Interviewer: The target is a bacterial DUF4440 domain-containing protein: MPSKLLPFLLFLGLSCGTVYGQTKRPKTSAAPAPQAAAPYKAAAQGELYQKVAKLDAEMFAAFNAKDVDKLMSYFAENVEFYHDKGGLSNFSQTKEGFARLFAQTPDISRTLVAGSLEVYPVKEYGAMHIGVHRFCHVENGKDDCGNSKFVMVWQQQGDAWKITRVVSYDH

The starting nanobody, numbered sequentially along its chain, is: DVQLVESGGGLVQPGGSLRLSCAASESIAGVKILAWYRQGPGEQRELVAVIFLSGSTYYADSVKGRFTISRDNAKNMVYLLMSNLRPEDTAVYYCNRGRTIPWGQGTQVTVSS

Here is the predicted structure of the unmutated complex.
Amino acid sequence: MPSKLLPFLLFLGLSCGTVYGQTKRPKTSAAPAPQAAAPYKAAAQGELYQKVAKLDAEMFAAFNAKDVDKLMSYFAENVEFYHDKGGLSNFSQTKEGFARLFAQTPDISRTLVAGSLEVYPVKEYGAMHIGVHRFCHVENGKDDCGNSKFVMVWQQQGDAWKITRVVSYDH
Amino acid sequence: DVQLVESGGGLVQPGGSLRLSCAASESIAGVKILAWYRQGPGEQRELVAVIFLSGSTYYADSVKGRFTISRDNAKNMVYLLMSNLRPEDTAVYYCNRGRTIPWGQGTQVTVSS
């Protein structure tokens, strides 16, 4: 696989082939969620948060439906997509990666990890969209899932919002 | 239960052309992903080309600029037009709905001088 566009397979292959959850499953009782700091307080319940949460849900509904054209409609033409395993991709390379992924792993699904979403304004520009998401597919009859971290930067372009930067890491 | 049947393979010299056909047993008008794959001698099956319901396409780097995928929803056909064929294009070619149905028998393409 010599293609430099393999980042999306590596992005999701990290969900499949990474040492993910190789540790024993904890069987601990349902302890209360840790009351560690509540480090995120900016826009967490505000209008910007609601806007970005809606954009996340709509964009990844398109991903889960394998609708590559609808998915790409959320990206700016000048997008830079940084992947810690796959490197830098432009708009065309990002589209090619999703198309390859959908044709090779049609059961792939993405879920935003509950409670992980953070949203911050970017003054006079748009928003930072930060979180953890989980990608799953079935391999050899078993769920193969992995978590990775992301930052997406949205630019508000009138009534439309477009992603201009993606950072995908911890693969 | 959609079945896809490949045809149109054959023996061709380097630089030659072939058009592969994939006939669907049911309507493909609503099928979001149709693709061609190939498997060379001793190799794993690899993605060659994709066509989405919207008409958007994807090609593997090894075939970009030489191969063209198309679909005719009215005739329930998917095509792969292969131009400027090379010996490394020798493989059994398969079409599928993005790996969601059982593989057909495929069609052999052999590029040999």
């Amino acid at each position: 696989m010599p293609s430099k566009l393999l980042p999306f397979l590596l992005f999701l292959g990290l969900s499949c082939g990474t040492v993910y959850g190789q540790t024993k499953r904890p069987k601990t009782s349902a302890a209360p969620a840790p009351q560690a700091a509540a480090p995120y307080k900016a826009a967490a319940q505000g209008e910007l948060y609601q806007k970005v949460a809606k954009l996340d849900a709509e964009m990844f509904a398109a991903f889960n439906a394998k609708d590559v054209d609808k998915l790409m409609s959320y990206f700016a033409e000048n997008v830079e997509f940084y992947h810690d395993k796959g490197g830098l991709s432009n708009f065309s390379q990002t589209k090619e990666g999703f198309a390859r992924l959908f044709a090779q792993t049609p059961d792939i699904s993405r879920t935003l990890v509950a409670g992980s979403l953070e949203v911050y304004p970017v003054k006079e520009y748009g928003a930072m969209h930060i979180g953890v998401h989980r990608f799953c597919h079935v391999e050899n009859g078993k769920d193969d899932c992995g978590n990775s971290k992301f930052v997406m930067v949205w630019q508000q372009q009138g009534d439309a919002w477009k992603i201009t930067r993606v950072v995908s890491y911890d693969h | 239960d959609v079945q896809l049947v490949e045809s149109g393979g054959g023996l061709v010299q380097p630089g030659g052309s072939l058009r592969l056909s994939c006939a669907a047993s049911e309507s493909i008008a609503g099928v979001k992903i149709l693709a061609w794959y190939r498997q060379g001698p001793g190799e794993q099956r690899e993605l060659v080309a994709v066509i989405f319901l919207s008409g958007s396409t994807y090609y593997a780097d090894s075939v970009k600029g030489r191969f063209t995928i198309s679909r005719d929803n009215a005739k329930n056909m998917v095509y792969l037009l292969m131009s400027n064929l090379r010996p490394e294009d020798t493989a059994v070619y398969y079409c599928n709905r993005g790996r969601t149905i059982p593989w057909g028998q495929g069609t052999q393409v052999t590029v040999s001088s």

Designer: Every structure and binding outcome here is computed rather than measured.

Interviewer: What does the first trial, R99K, do?

Designer: Arg99, in the binder's CDR3 loop, rests against target Gln104. With lysine, the prediction is about level. Lys99 hydrogen-bonds to the Gln104 backbone and also reaches target Pro106, but these contacts bring no clear advantage, so the starting design remains the current lead.

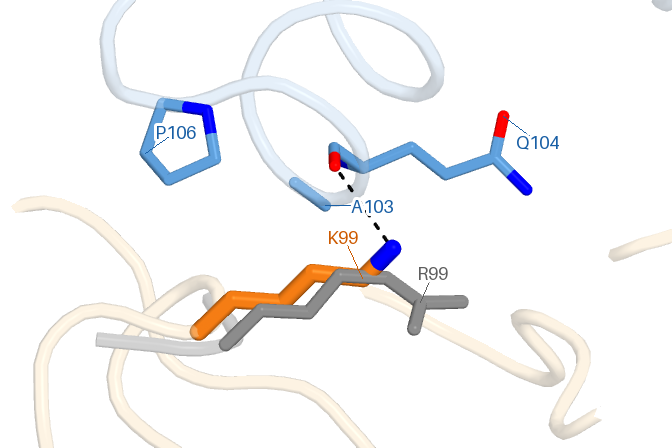
R99K beside target Ala103, Gln104 and Pro106, with the old side chain gray, the new one orange and target residues blue. Here and below, any dashes link polar atoms that lie close in one sampled model; a bond that most other predictions lack is treated as absent in the text.

Interviewer: And G98D, next door?

Designer: Binder Gly98 only grazes target Ala103 and Pro106. Aspartate comes out far behind in the prediction. No reliable pose emerges, so I can only infer that there is little room for a side chain, or that a charge suits these nonpolar neighbours poorly.

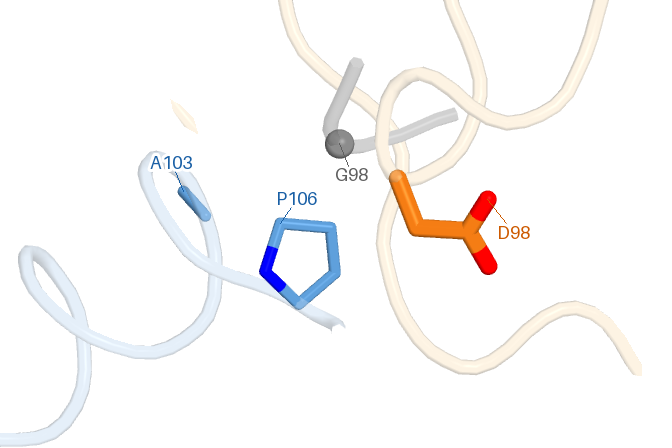
G98D with target Ala103 and Pro106.

Interviewer: How does V50E fare?

Designer: Val50, in the binder's CDR2, sits against target Ala103. The modelled interaction gets much weaker, and the binder has no dependable placement. Glutamate probably gives up water to face a methyl group that cannot compensate its charge.

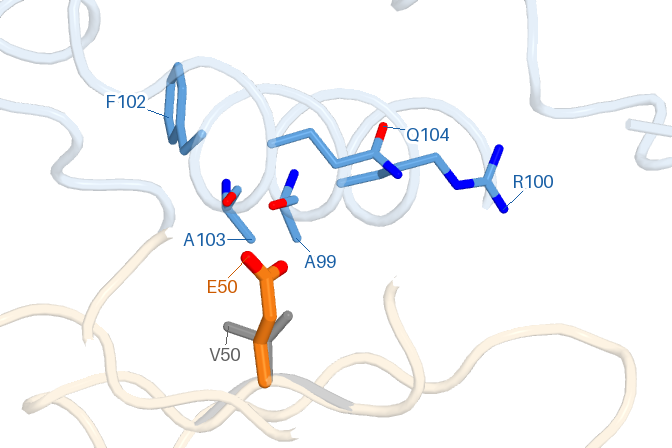
V50E laid onto the earlier pose, near target Ala99, Arg100, Phe102, Ala103 and Gln104.

Interviewer: What about G98Y?

Designer: This again replaces the glycine skimming target Ala103 and Pro106, and it falls far behind in the prediction, without a trustworthy pose. Tyrosine is uncharged, so charge alone seems unlikely to explain this position.

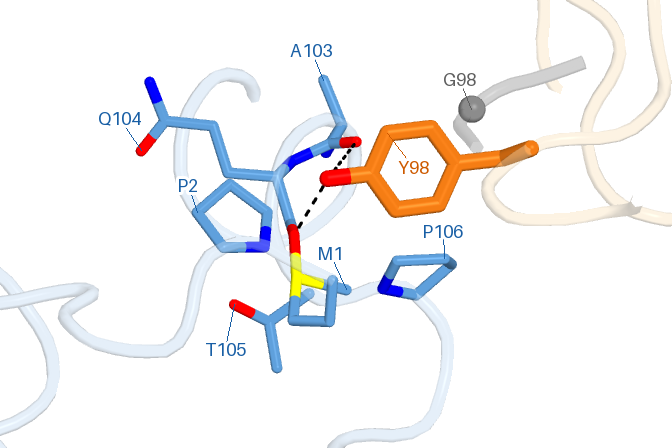
G98Y with target residues including Ala103, Gln104, Thr105 and Pro106.

Interviewer: In CDR1, what happens with I33M?

Designer: Binder Ile33 touches target Lys66, Phe102 and Ala103. Methionine leaves the modelled interaction essentially unchanged and is not kept. It holds Phe102 and Ala103 but loses Lys66, while binder Leu47 parts from target Arg100. A flexible hydrophobic chain seems an adequate substitute.

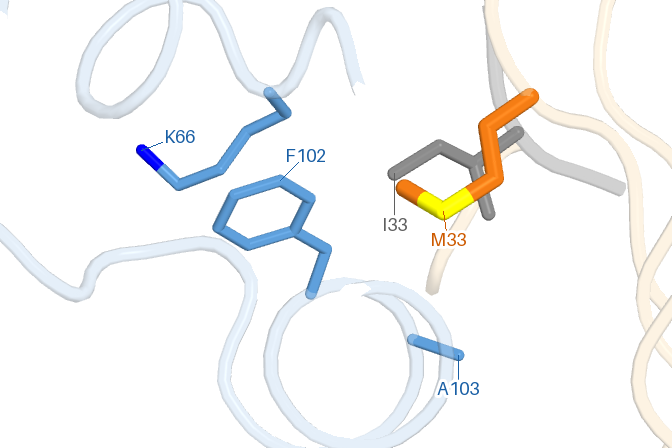
I33M with target Lys66, Phe102 and Ala103.

Interviewer: And G98V?

Designer: Valine replaces the glycine lying lightly against target Ala103 and Pro106. The modelled interaction gets far weaker, with no convincing pose. Charged, aromatic and branched replacements all fare alike, suggesting that this spot needs glycine's small size or its backbone freedom.

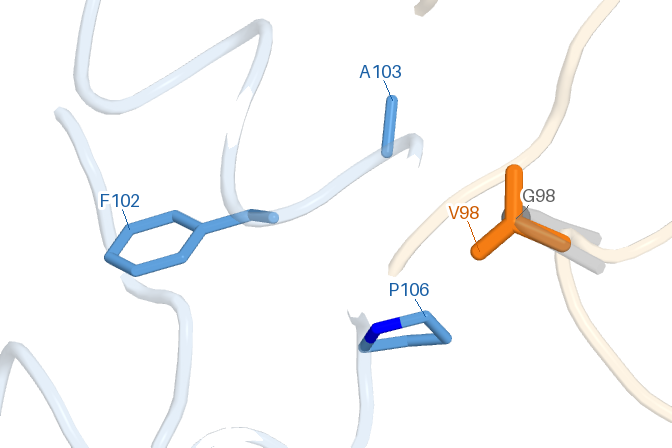
G98V with target Phe102, Ala103 and Pro106.

Interviewer: What does Y58F change?

Designer: Binder Tyr58, in CDR2, lies along target Glu96, Ala99 and Arg100 and hydrogen-bonds to Arg100. Phenylalanine comes out behind in the prediction, and its placement is uncertain. Only the hydroxyl is removed, so that group probably helps the ring suit this charged stretch of helix.

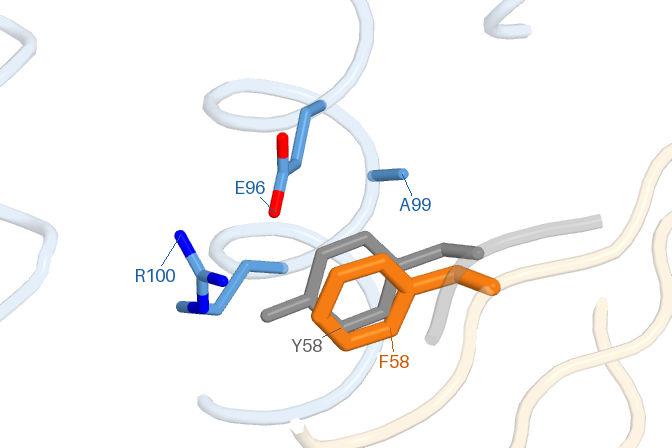
Y58F with target Glu96, Ala99 and Arg100.

Interviewer: What about the opposite exchange, F52Y?

Designer: Binder Phe52, also in CDR2, presses on target Val68 and Ala99. Tyrosine lands far behind in the prediction. There is no reliable pose to inspect, but its hydroxyl may bring unwanted length and polarity to a nonpolar patch.

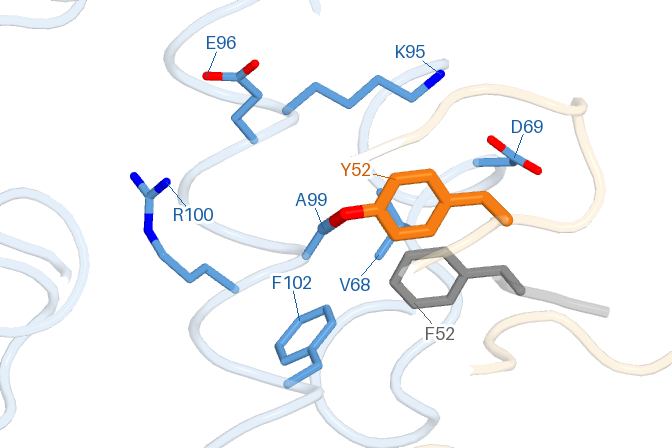
F52Y with target residues including Val68, Asp69, Lys95 and Ala99.

Interviewer: How does I33V turn out?

Designer: It trims one carbon from the isoleucine touching target Lys66, Phe102 and Ala103. The modelled interaction gets much stronger, and this becomes the current lead. The pose shifts, with Val33 keeping those partners and adding target Pro106. Binder Lys32 and Phe52 now meet target Lys66, although the lysines bring like charges together. Binder Tyr37 loses its hydrogen bond to the target Ala103 backbone, and binder Leu47 leaves Ala103 and Gln104. The smaller side chain plausibly lets the whole face settle differently, so no single contact can take the credit.

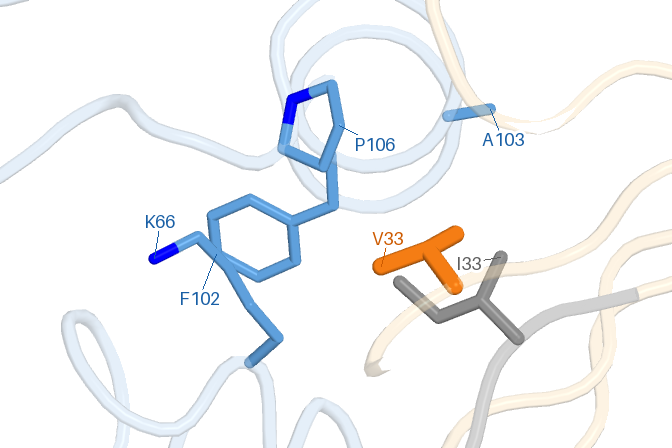
I33V with target Lys66, Phe102, Ala103 and Pro106.

Interviewer: With Val33 carried forward, what does L53R do?

Designer: Binder Leu53, in CDR2, has no consistent target contact. With arginine, the modelled interaction gets weaker. Arg53 merely brushes target Ala65. Binder Tyr37 and Leu47 regain target Ala103, but binder Phe52 and Ser56 lose their packing against target Lys66 and Asp69, respectively. The arginine may disturb its loop without finding a useful partner.

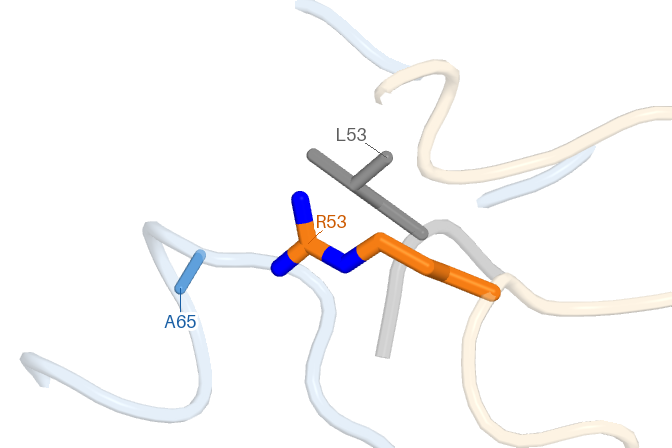
L53R with target Ala65.

Interviewer: And S56A?

Designer: In the current lead, binder Ser56 nestles against target Asp69 and hydrogen-bonds to it. Alanine comes out behind in the prediction, making only glancing contact with target Val68 and Asp69. Binder Tyr58 regains a hydrogen bond to target Arg100, while binder Arg99 loses a backbone hydrogen bond with target Gln104. The likeliest cost is the missing serine hydroxyl, a good partner for a carboxylate.

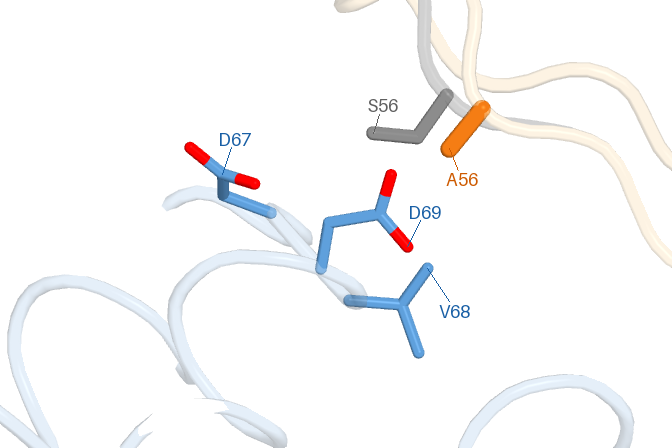
S56A with target Asp67, Val68 and Asp69.

Interviewer: What happens with F52D?

Designer: Binder Phe52 now contacts target Lys66, Val68, Ala99 and Phe102. Aspartate makes the modelled interaction far weaker, leaving no credible pose. A short, charged group is presumably a poor cover for this largely hydrophobic surface.

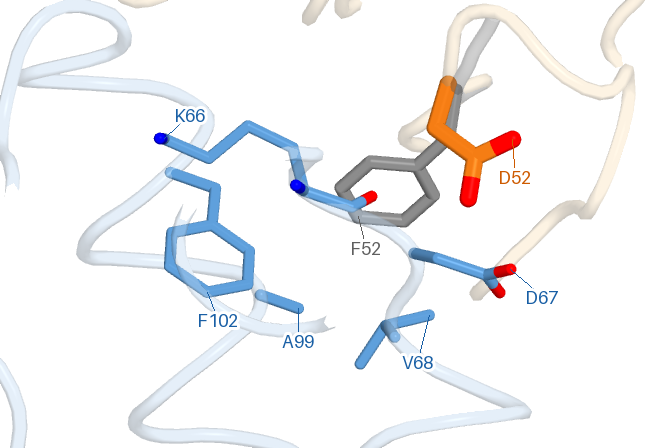
F52D laid onto the earlier pose, near target Lys66, Asp67, Val68, Ala99 and Phe102.

Interviewer: What about R97M, in CDR3?

Designer: Binder Arg97 scarcely reaches target Ala103 and Pro106. Methionine comes out ahead in the prediction and joins Val33 in the current lead. It touches the same residues just as faintly, so the contacts do not explain the gain.

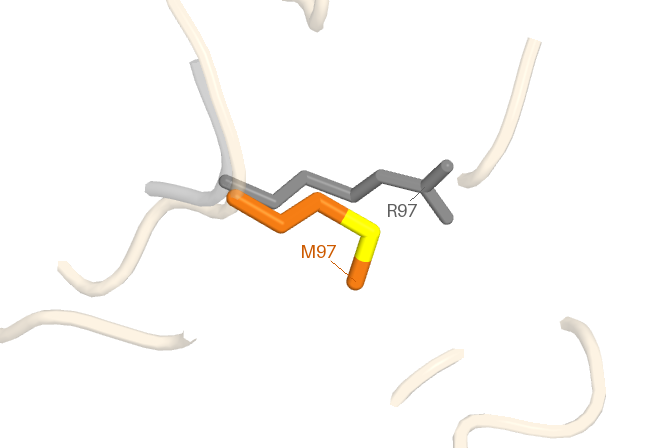
R97M, with no target residue close enough to be drawn.

Interviewer: How does F52L fare?

Designer: It replaces the ring resting on target Lys66, Val68, Ala99 and Phe102. The modelled interaction gets stronger, so the current lead takes this mutation too. The pose shifts, and Leu52 covers just Val68 and Ala99. Binder Lys32 gains a salt bridge to target Asp67, and binder Tyr37 recovers its bond to the target Ala103 backbone, while binder Val33 lets go of target Lys66, Phe102 and Pro106. Leucine may preserve the nonpolar contact while its smaller size lets those polar pairs form.

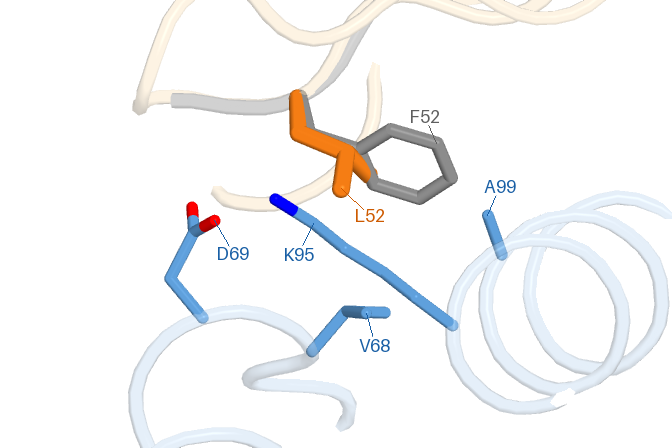
F52L with the old binder laid onto the new pose, near target Val68, Asp69, Lys95 and Ala99.

Interviewer: And L52R at the same position?

Designer: Binder Leu52 sits on target Val68 and Ala99. Arginine drops far behind in the prediction and cannot be placed with confidence. Together with tyrosine and aspartate, it suggests that this patch tolerates polar groups poorly, whatever their charge.

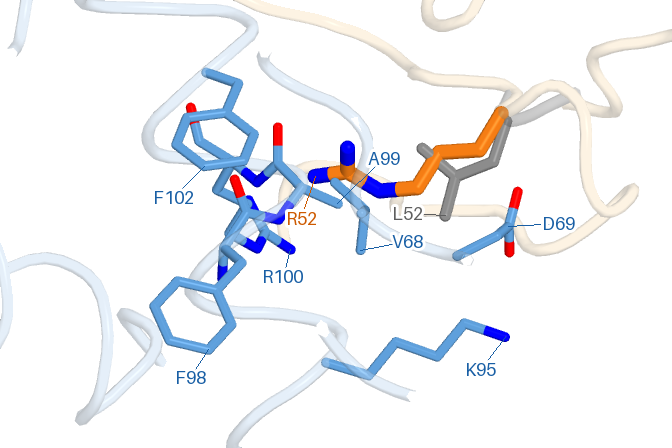
L52R laid onto the earlier pose, near target residues including Val68, Asp69, Ala99 and Phe102.

Interviewer: What does Y58K do?

Designer: Binder Tyr58 now lies across target Lys95, Glu96 and Ala99. With lysine, the modelled interaction gets much weaker, and no dependable pose appears. Lysine could in principle pair with Glu96, but it lacks the broad ring and would sit near the target's positive Lys95 and Arg100. Since phenylalanine also trails, both ring and hydroxyl may matter, although the current lead lacks the original hydrogen bond to Arg100.

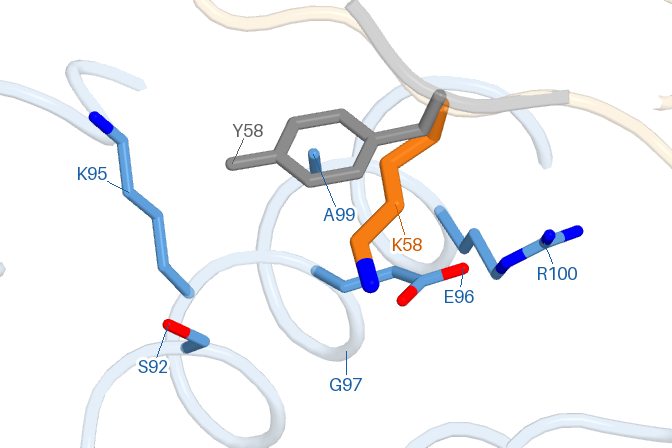
Y58K laid onto the earlier pose, near target residues including Lys95, Glu96, Ala99 and Arg100.

Interviewer: How about V50L?

Designer: Binder Val50 touches target Ala103. Leucine comes out about even in the prediction and is not adopted. It extends to target Ala99 and Arg100 as well, but binder Leu47 loses Arg100 and binder Tyr58 loses target Lys95. The site seems to accept a larger nonpolar group, with gains and losses perhaps cancelling.

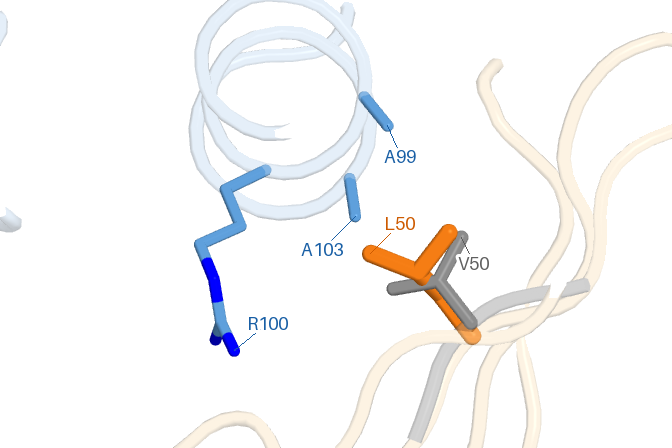
V50L with target Ala99, Arg100 and Ala103.

Interviewer: And S54D?

Designer: Binder Ser54, in CDR2, hydrogen-bonds to target Asp69 through both backbone and side chain. The modelled interaction holds roughly steady, so the current lead keeps serine. Asp54 loses those bonds and sits against the like-charged Asp69, but forms a salt bridge with target Lys95, which may offset the cost.

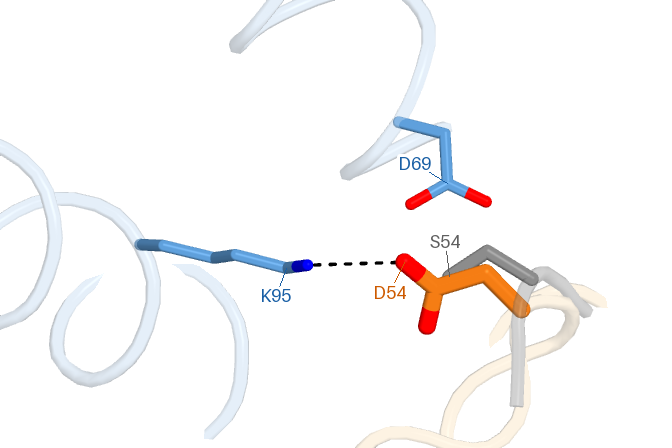
S54D with target Asp69 and Lys95.

Interviewer: Which design is best overall?

Designer: The one carrying I33V+F52L+R97M, which comes out far ahead of the start in the prediction and has a confidently modelled interface. Its sequence is: DVQLVESGGGLVQPGGSLRLSCAASESIAGVKVLAWYRQGPGEQRELVAVILLSGSTYYADSVKGRFTISRDNAKNMVYLLMSNLRPEDTAVYYCNMGRTIPWGQGTQVTVSS

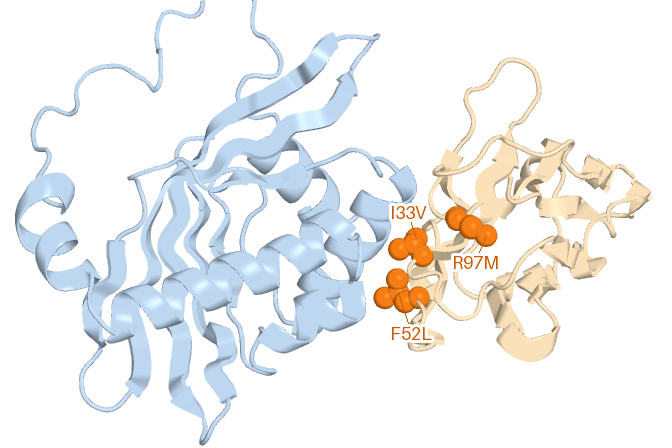
The whole final complex, with the target pale blue, the binder pale orange and the side chains changed by I33V+F52L+R97M as orange spheres.

Interviewer: What does this target want from a binder?

Designer: The predictions favor modestly sized nonpolar side chains over the target's helical Val68, Ala99 and Ala103. On the binder, that means valine at 33, valine or leucine at 50 and leucine at 52, with framework Leu47 resting on target Arg100, Ala103 and Gln104. They also favor tyrosine at 58, lying across target Lys95, Glu96 and Ala99.

Polar partners surround that centre in the final model. Binder Lys32 pairs with target Asp67, binder Ser54 bonds to target Asp69, and binder Ser56 now bonds to target Lys95. Binder Tyr37 holds the target Ala103 backbone, and the backbone of binder Tyr59 bonds to target Arg100. Position 54 tolerates aspartate, whereas 56 does better with serine than alanine. In CDR3, the predictions favor glycine at 98 and, for unclear reasons, methionine over arginine at 97.

They argue against glutamate at binder position 50, polar or charged groups at 52, arginine at 53, phenylalanine or lysine at 58, and added bulk at 98. Extra contacts alone, as with Lys99 or Leu50, do not make the predicted binding stronger.